Scientist: A glutamate sits between two leucines at the end of a largely hydrophobic helix in our target, the RCK N-terminal domain of the putative Na(+)/H(+) antiporter YjbQ from Bacillus subtilis.

The target sequence is: KKTITFIGANQMTLPVTLELPEEEYDVRVVHVYQENAEEKLSESVFAVETISDYEHETLESLGIFETDILVVATGNEDMNADIALLAKDKGTERVIASVGSPEHEAALKEQGISIFSIL

The starting antibody Fv is: VH: QVQLVQSGAEVKKPGASVKVSCKASGYIIEEHRVNWMRQAPGQGLEWMGWILEFFGIDTYADKFQGRVTFTLDTSISTAYMELSRLRSDDTAVYYCARGPAGSGEILALDIWGQGTLVTVSS VL: DVVMTQSPLSLPVTLGQPASISCRSSQSLVNRIGITVLHWYLQKPGQSPQLLIYELSNRFSGVPDRFSGSGSGTDFTLKISRVEAEDVGVYYCMQNLGGRYTFGQGTKLEIK

The two are predicted to dock like this:
């Protein structure tokens, strides 16, 4: 079974999970609770793991980087780039990050990280 | 205008392989699932599987597992289906179709290619 | 595997009369967010299939309002209020719950 981990539970990530065959993919979705999480909760009926923060120690302690495919889409571009680079350093095979700025795109592509844009 | 244009008809002998192309225009091909179906003469539609290149994932119908491979060349917006170890009962029209995207769209096969006839005969 | 069963398999209809095609699934087609992933396609003679109705009851762009879809989680109906000559072809229901797809056997609609 191939493992896919999504960091961020939102309109970029949740639709992909609706049509992933469960016998082939093991899906994990994590997010940080926000006071105005109404949008995220109303869009999700999946078992979404709420975690305390996106700090390196938290993500490492939860085994986030031990996945075949990691999709980083927290809604914060700087954070997405940061987490994606750390994942690559930790040996995650395929990393996809939501960034839009040329600086982030260049830095991530140099490290073999795929860019995910909703624009 | 969104469209999928497939390669032309092919005649193959048993034991050979065939590779059918499906070129997309009007959208970014790797952001949607590309589904493949076939239809033997006088028969119904049969799903073969899909590829979603952006996420590096695919799935194959059990019947075709091990004989079919889906690939995609994003530089020319073209998906490929390769079916190996052909038999006479693989004679069919093969279709590609656009499936659900990774983000908030119609959950059906909304755009279909025109079909590619593959004839397998000795 | 989800089994899709269509009836009738052959449907001769007089021009201007209503037509109804049934489709039944071996399990509920309601996904995790409450969408019924049941779709209807028409394959006109010599053409590739085209989408008619998606997600149970939504007409795809350009589809006439004489076509309507309805149903429950396992029993579905496509209705044509008044059959026109251009409606001739084979109709398929299809499900894609969980990312694996199954078509019904097809219903051939003909003008008698």
């Amino acid at each position: 079974k191939k493992t896919i981990t999504f960091i961020g539970a939102n309109q970029m990530t949740l639709p992909v999970t609706l049509e992933l065959p469960e016998e082939e993919y093991d899906v994990r979705v994590v997010h940080v609770y926000q006071e105005n999480a109404e949008e995220k909760l109303s869009e999700s009926v999946f078992a979404v793991e709420t975690i305390s923060d996106y700090e390196h120690e938290t993500l490492e302690s939860l085994g986030i980087f031990e996945t075949d495919i990691l999709v980083v889409a927290t809604g914060n571009e700087d954070m997405n780039a940061d987490i994606a680079l750390l994942a690559k350093d930790k040996g995650t095979e395929r990393v996809i990050a939501s960034v839009g700025s040329p600086e982030h795109e260049a830095a991530l592509k140099e490290q073999g990280i795929s860019i995910f844009s909703i624009l | 205008q969104v469209q999928l244009v497939q390669s032309g008809a092919e005649v193959k002998k048993p034991g050979a392989s065939v590779k059918v192309s499906c070129k997309a225009s009007g959208y970014i091909i790797e952001e949607h699932r590309v589904n493949w179906m076939r239809q033997a003469p006088g028969q119904g539609l049969e799903w073969m599987g899909w590829i979603l290149e952006f996420f590096g994932i695919d799935t194959y119908a059990d019947k075709f597992q091990g004989r079919v491979t889906f690939t995609l060349d994003t530089s020319i917006s073209t998906a490929y289906m390769e079916l190996s170890r052909l038999r006479s009962d693989d004679t069919a029209v093969y279709y590609c179709a656009r499936g659900p995207a990774g983000s908030g769209e119609i959950l059906a096969l909304d755009i279909w290619g025109q079909g590619t006839l593959v004839t397998v005969s000795s | 595997d989800v089994v899709m069963t269509q009836s009738p398999l052959s449907l001769p209809v007089t021009l201007g009369q209503p037509a109804s095609i049934s489709c039944r699934s071996s399990q509920s087609l309601v996904n995790r967010i409450g969408i019924t992933v049941l779709h209807w396609y028409l394959q006109k003679p010599g053409q590739s299939p085209q989408l008619l109705i998606y997600e149970l009851s939504n007409r795809f762009s350009g589809v006439p309002d004489r076509f309507s879809g309805s149903g429950s989680g396992t029993d579905f109906t496509l209705k044509i209020s008044r059959v026109e000559a251009e409606d001739v072809g084979v109709y398929y229901c299809m499900q894609n719950l969980g990312g694996r797809y199954t078509f019904g056997q097809g219903t051939k609609l003909e003008i008698k």

Colleague: Structures and outcomes here are computed rather than measured, so every effect on binding is a prediction. Numbering is sequential along each chain. Binder residues carry VH or VL, and the others are the target's. Each round is compared with the reference, the best design so far.

Scientist: VH Ser103 in CDR-H3 grazes Gln11 and Pro15. What does S103G do?

Colleague: The predicted effect is neutral, so the start remains the reference. Glycine grazes the same pair, suggesting the hydroxyl contributes little.

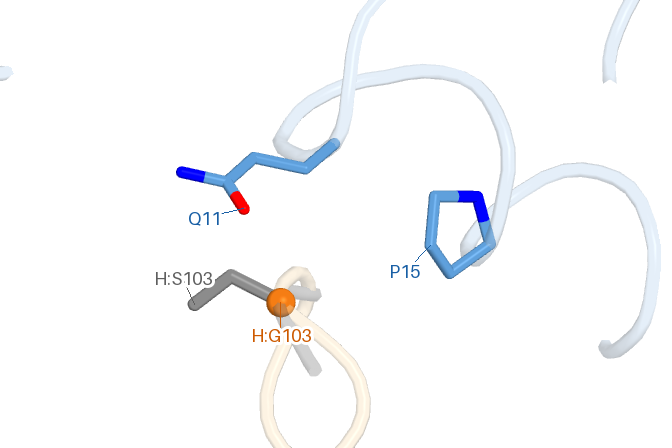
VH S103G near target Gln11 and Pro15, with the old side chain gray, the new residue orange and the target blue. Each close-up shows one of several predicted models, with close polar atoms joined by dashes; a bond that most other predictions lack is treated as absent in the text.

Scientist: And VL R32F+G98Y? In CDR-L1, VL Arg32 rests on Phe46, while VL Gly98 in CDR-L3 skims Leu18 through Pro21.

Colleague: The calculation disfavors the pair. Phenylalanine adds Leu18, Ser44 and Val45, but tyrosine gains nothing, and VL Arg100 loses its salt bridge to Glu23. Neither replacement can be blamed alone.

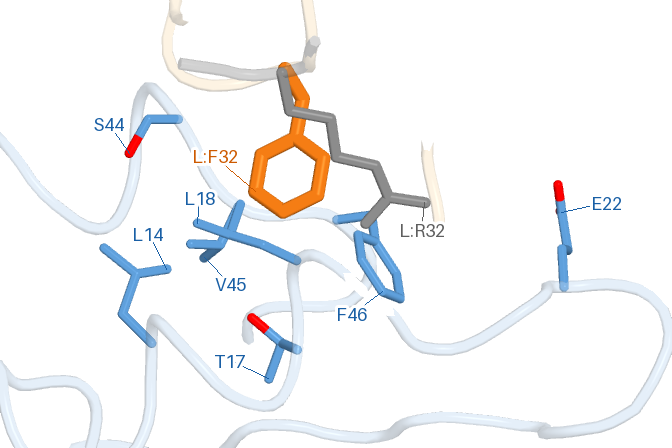
VL R32F with target Leu18, Ser44, Val45 and Phe46.

Scientist: Suppose that same glycine changes along with VH Thr59, which meets Pro21 from CDR-H2: VH T59R + VL G98Y.

Colleague: That is far inferior by the score. No reliable complex emerges, so contacts cannot explain it. Both unfavorable pairs share the tyrosine, which makes it a suspect without isolating it.

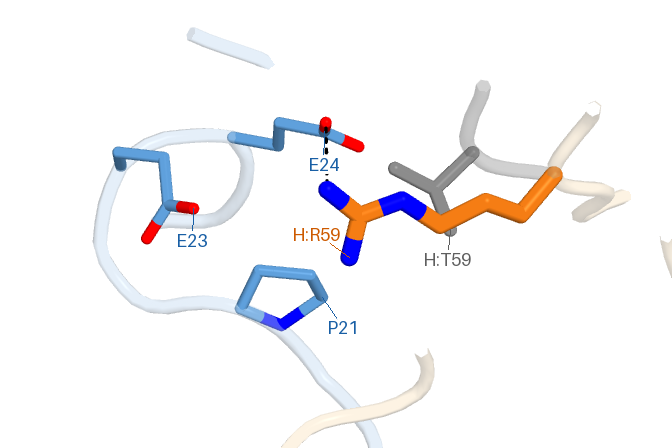
VH T59R with target Pro21, Glu23 and Glu24.

Scientist: What about VH E31D+I57L? VH Glu31 in CDR-H1 just reaches Ser117, and VH Ile57 in CDR-H2 lies against Tyr25.

Colleague: It is expected to be a weaker binder. Leucine adds Ile4 and Leu20, but the shorter aspartate finds no steady partner. VH Trp50 leaves Pro21 and VH Phe54 leaves Ile96, though both also happen in the neutral glycine variant, so the cause is unclear.

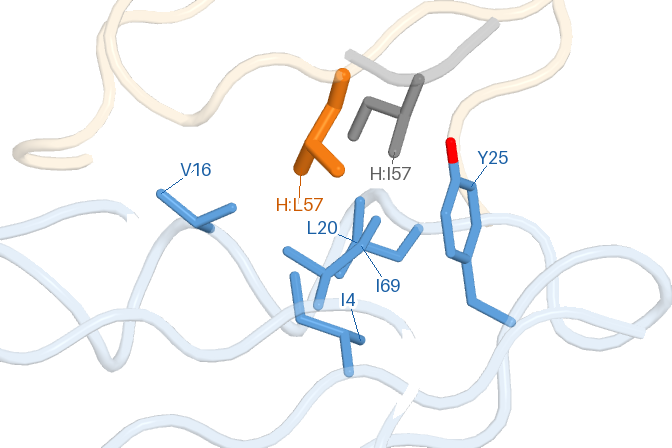
VH I57L with target Ile4, Leu20 and Tyr25.

Scientist: VL Gly99 in CDR-L3 brushes Glu19 and Pro21. How does G99A fare?

Colleague: The predicted effect is probably negative. Alanine settles against Glu19, while neighboring VL Arg100 loses contact with Pro21. The loop may need glycine's flexibility.

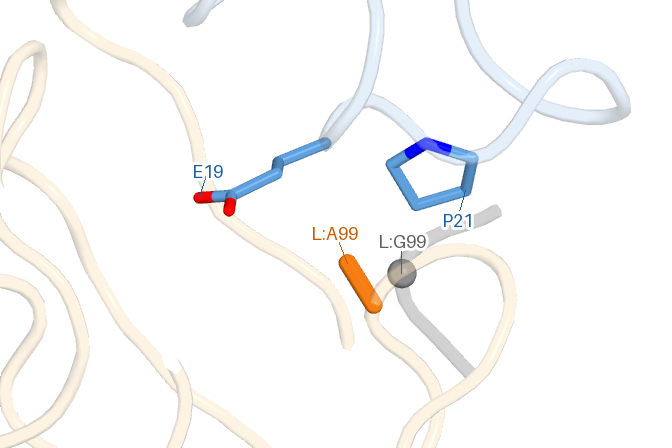
VL G99A with target Glu19 and Pro21.

Scientist: VH Asp58 in CDR-H2 hydrogen-bonds to Tyr25 through its backbone. What happens with D58L?

Colleague: The two are level by the score. Leucine keeps the bond, presumably because a backbone interaction asks little of the side chain.

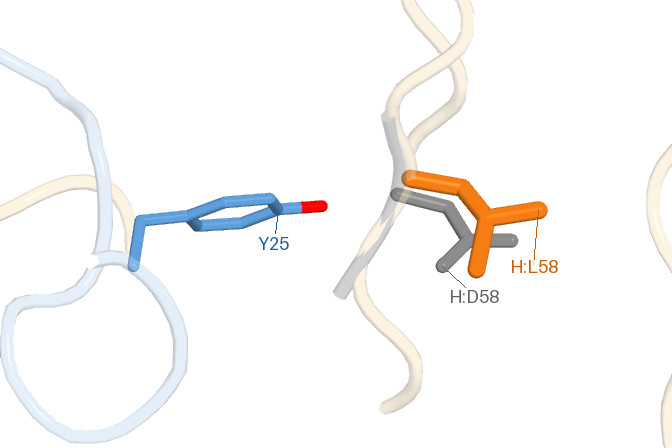
VH D58L with target Tyr25.

Scientist: Consider VL R32V+Y101K. The arginine touches Phe46, and the CDR-L3 tyrosine has no steady partner.

Colleague: The calculation shows no real preference. Valine meets Ser44 and Val45, and lysine forms a salt bridge with Glu19. The cost of stripping water from those charges may cancel the gain.

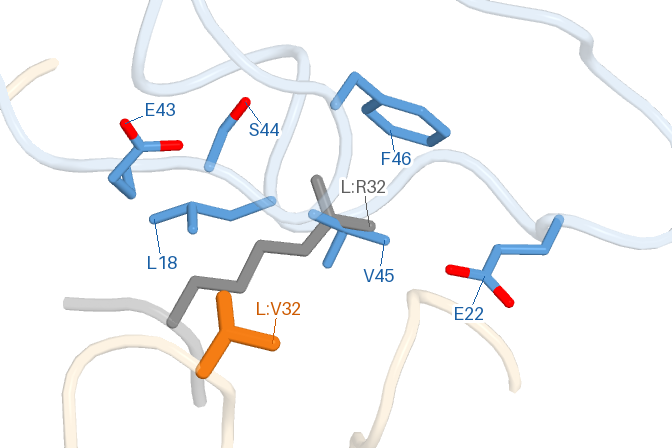
VL R32V with target Ser44, Val45 and Phe46.

Scientist: VH Phe54 in CDR-H2 covers Ile96, Ile115 and Phe116. What if it changes with that unengaged tyrosine, in VH F54W + VL Y101N?

Colleague: This is computed to be unfavorable. Tryptophan keeps Phe116 and reaches Met12 but gives up both isoleucines, and asparagine makes no lasting contact. The larger ring may fit these strands poorly, though its effect is not isolated.

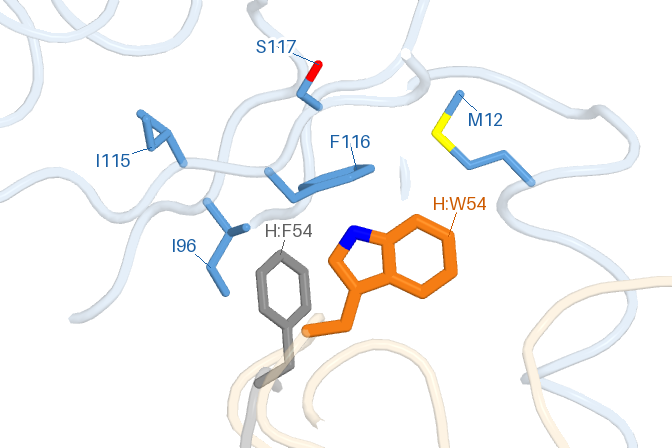
VH F54W with target Met12, Ile96, Ile115 and Phe116.

Scientist: And VH L107H, where the CDR-H3 leucine only skims Glu19?

Colleague: Predicted binding is about the same. Histidine hydrogen-bonds to Glu19, perhaps merely replacing a bond to water.

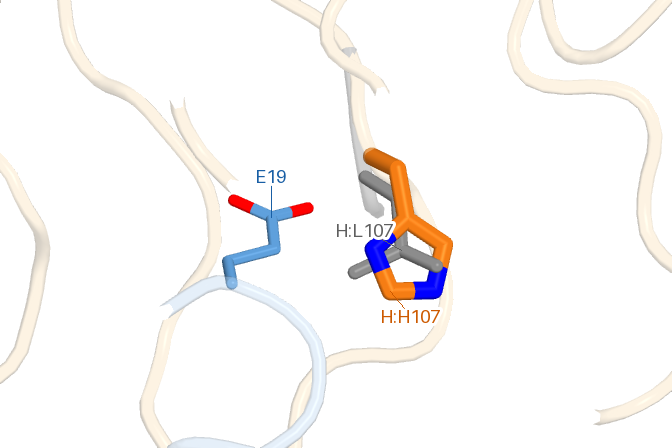
VH L107H with target Glu19.

Scientist: VH Trp50 in CDR-H2 leans on Pro21. What does W50T give?

Colleague: A design that is inferior by the score. Threonine has no steady target contact, and VH Thr59 also loses Pro21. Since neutral variants lose the tryptophan's contact too, its bulk may matter more for supporting nearby residues.

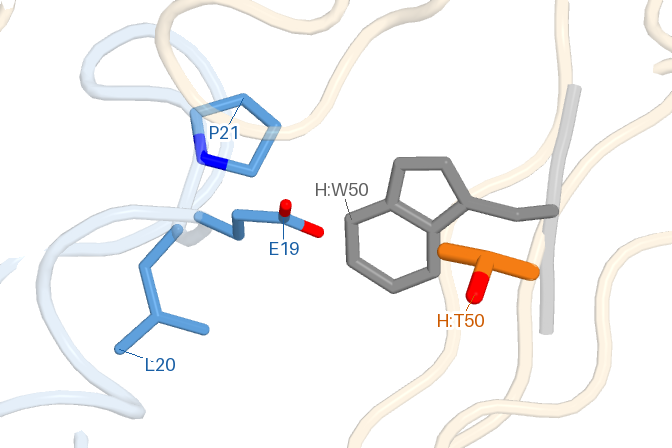
VH W50T with target Glu19, Leu20 and Pro21.

Scientist: How about VH I57W + VL R32Y, at the residues touching Tyr25 and Phe46 respectively?

Colleague: The calculation strongly disfavors it. There is no trustworthy bound arrangement to inspect. Tryptophan might crowd the surface near Tyr25, but that is conjecture.

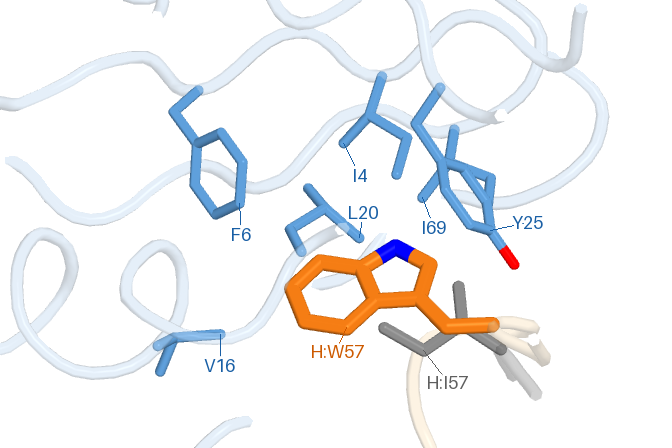
VH I57W with target Ile4, Leu20 and Tyr25.

Scientist: Take VH G104E + VL G98R. The CDR-H3 glycine grazes Pro15, and the CDR-L3 glycine skims Leu18 through Pro21.

Colleague: Little change is predicted, and the start is still the reference. Glutamate just reaches Gln11, while arginine lies against Glu22 and forms a salt bridge, possibly too exposed to pay off.

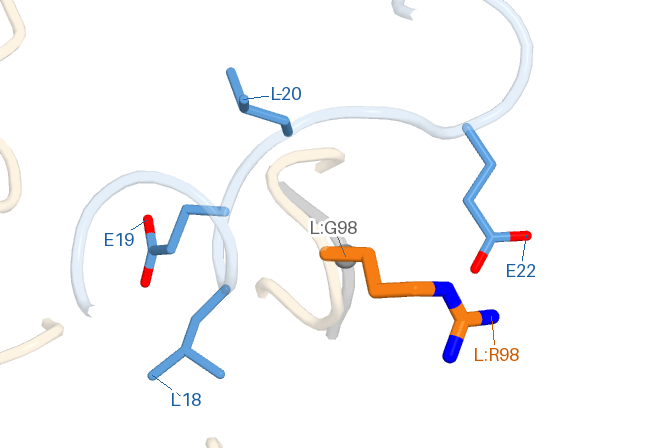
VL G98R with target Glu19 and Glu22.

Scientist: What of VH F54L+G102L? The phenylalanine covers Ile96, Ile115 and Phe116, and the CDR-H3 glycine lightly touches Met12, Pro15 and Val16.

Colleague: This is expected to be a stronger binder and becomes the reference. VH Leu54 keeps Ile96 and Phe116 and bonds through its backbone to Arg94. VH Leu102 nestles against Val16 and Phe116. Together the leucines plausibly fill the hydrophobic space between helix and strands better, though the credit cannot be divided.

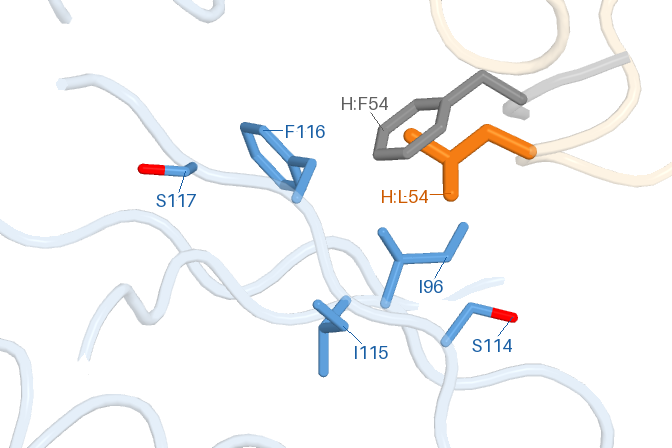
VH F54L with target Ile96, Ile115 and Phe116.

Scientist: With those leucines kept, what does VH D58T + VL G98R do? The aspartate's backbone bonds to Tyr25, and the glycine skims Leu18 through Pro21.

Colleague: It roughly ties with the reference by the score and is not kept. Threonine preserves the backbone bond, as leucine does there, and arginine touches Glu22 without evident benefit.

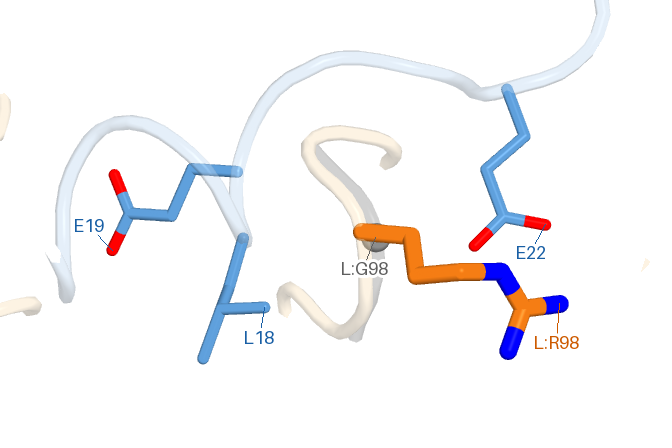
VL G98R with target Leu18, Glu19 and Glu22.

Scientist: VH Ser103 now grazes Met12. How does S103G fare in this setting?

Colleague: The predicted effect is slightly positive, and it joins the reference. Glycine makes a backbone-to-backbone hydrogen bond with Met12. The same replacement is neutral in the starting design, so the leucines may position the loop to use that flexibility.

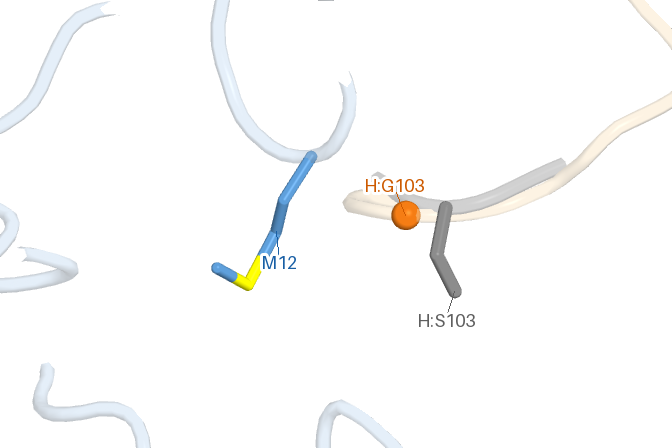
VH S103G with target Met12.

Scientist: And VH L102W + VL N31M? The leucine contacts Val16 and Phe116, and the CDR-L1 asparagine contacts Leu18.

Colleague: The pair is computed to be unfavorable. Methionine retains Leu18, but tryptophan only brushes Leu119, and the backbone bonds from VH Gly103 to Met12 and VH Phe55 to Arg94 disappear. The ring is probably too large for the space leucine fills.

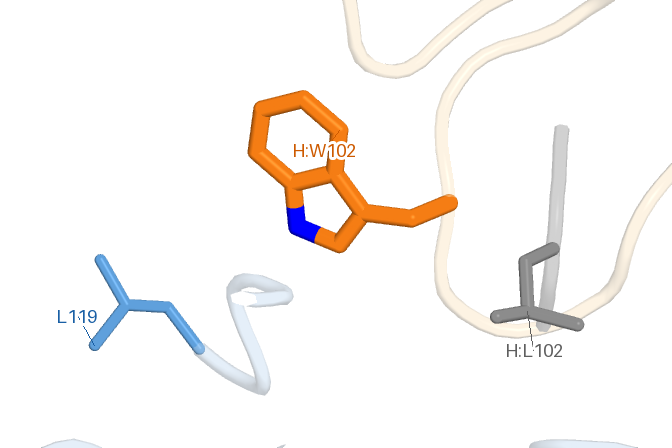
VH L102W near target Leu119, with the old binder laid onto the new pose.

Scientist: What about VL R32F+R100W? VL Arg32 now spans Leu18, Ser44, Val45 and Phe46. VL Arg100 in CDR-L3 touches Pro21 and forms salt bridges with Glu23 and Glu24.

Colleague: The calculation finds little difference, so the reference stands. Phenylalanine keeps all but Phe46, and tryptophan merely grazes Glu24. Either the salt bridges are worth little, or new contacts, such as VH Phe55 with Ile69, compensate.

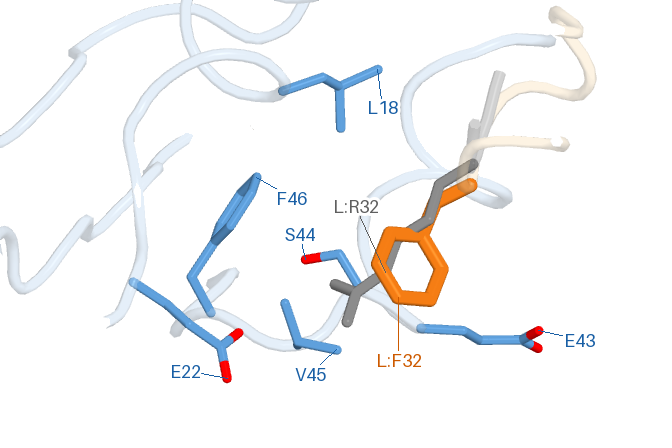
VL R32F with target Leu18, Ser44, Val45 and Phe46.

Scientist: VH Arg33 in CDR-H1 holds Glu19 by a salt bridge and a hydrogen bond to its backbone. VH Ala101 in CDR-H3 brushes Val16. What does VH R33F+A101G do?

Colleague: It is superior by the score and becomes the reference. Phenylalanine lies across Val16 and Glu19, while glycine lightly touches Met12, Pro15 and Val16. VH Leu52 gains Val16, VH Leu54 regains Phe116, and VH Leu107 reaches Pro15. Hydrophobic coverage of the helix may outweigh the lost charge pair, although neither replacement is tested alone.

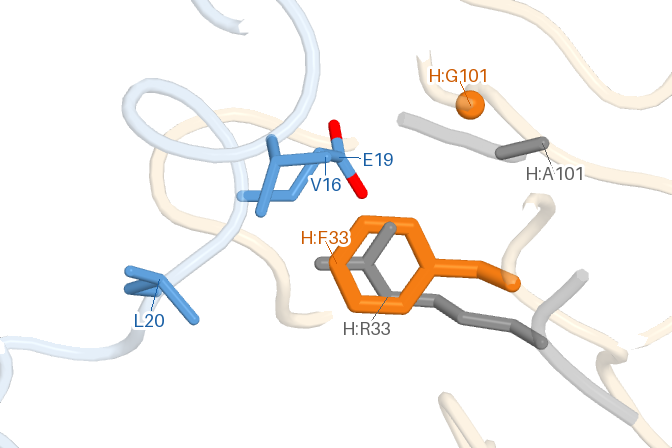
VH R33F+A101G with target Val16, Glu19 and Leu20.

Scientist: Which design is best overall?

Colleague: The one carrying VH R33F+F54L+A101G+G102L+S103G, with VL unchanged. It is far superior to the start by the score, and its interface is predicted with confidence.

Its sequence is: VH: QVQLVQSGAEVKKPGASVKVSCKASGYIIEEHFVNWMRQAPGQGLEWMGWILELFGIDTYADKFQGRVTFTLDTSISTAYMELSRLRSDDTAVYYCARGPGLGGEILALDIWGQGTLVTVSS VL: DVVMTQSPLSLPVTLGQPASISCRSSQSLVNRIGITVLHWYLQKPGQSPQLLIYELSNRFSGVPDRFSGSGSGTDFTLKISRVEAEDVGVYYCMQNLGGRYTFGQGTKLEIK

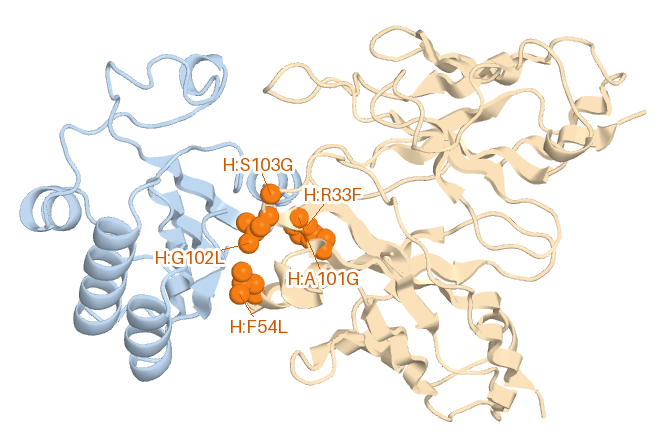
The whole final complex, with the target pale blue, the binder pale orange and side chains that differ from the start as orange spheres.

Scientist: So what does this target want from a binder?

Colleague: The predictions favor well-fitted hydrophobic side chains around Val16 and the adjoining strands. VH Phe33 and VH Leu52 cover Val16, VH Leu102 links it with Phe116, and VH Leu54 meets Ile96 and Phe116. VH Phe55, never varied, reaches Ile4, Phe6, Val16, Val71 and Ile96. Glycines suit the positions flanking VH Leu102, and VH Trp50 is worth keeping beside Pro21.

The binder's backbone bonds to Met12, Arg94 and Tyr25, with the side chain at VH 58 free to vary among those tried. VL contributes contacts around Leu18 and Phe46 and polar partners for Glu19, Glu23 and Glu24, but variants with extra salt bridges show no predicted gain.

The calculation argues against tryptophan at VH 54, 57 and 102 and tyrosine at VL 98, although each appears only in paired replacements, and it probably prefers VL Gly99 left alone. It favors filling the hydrophobic surface without overfilling it.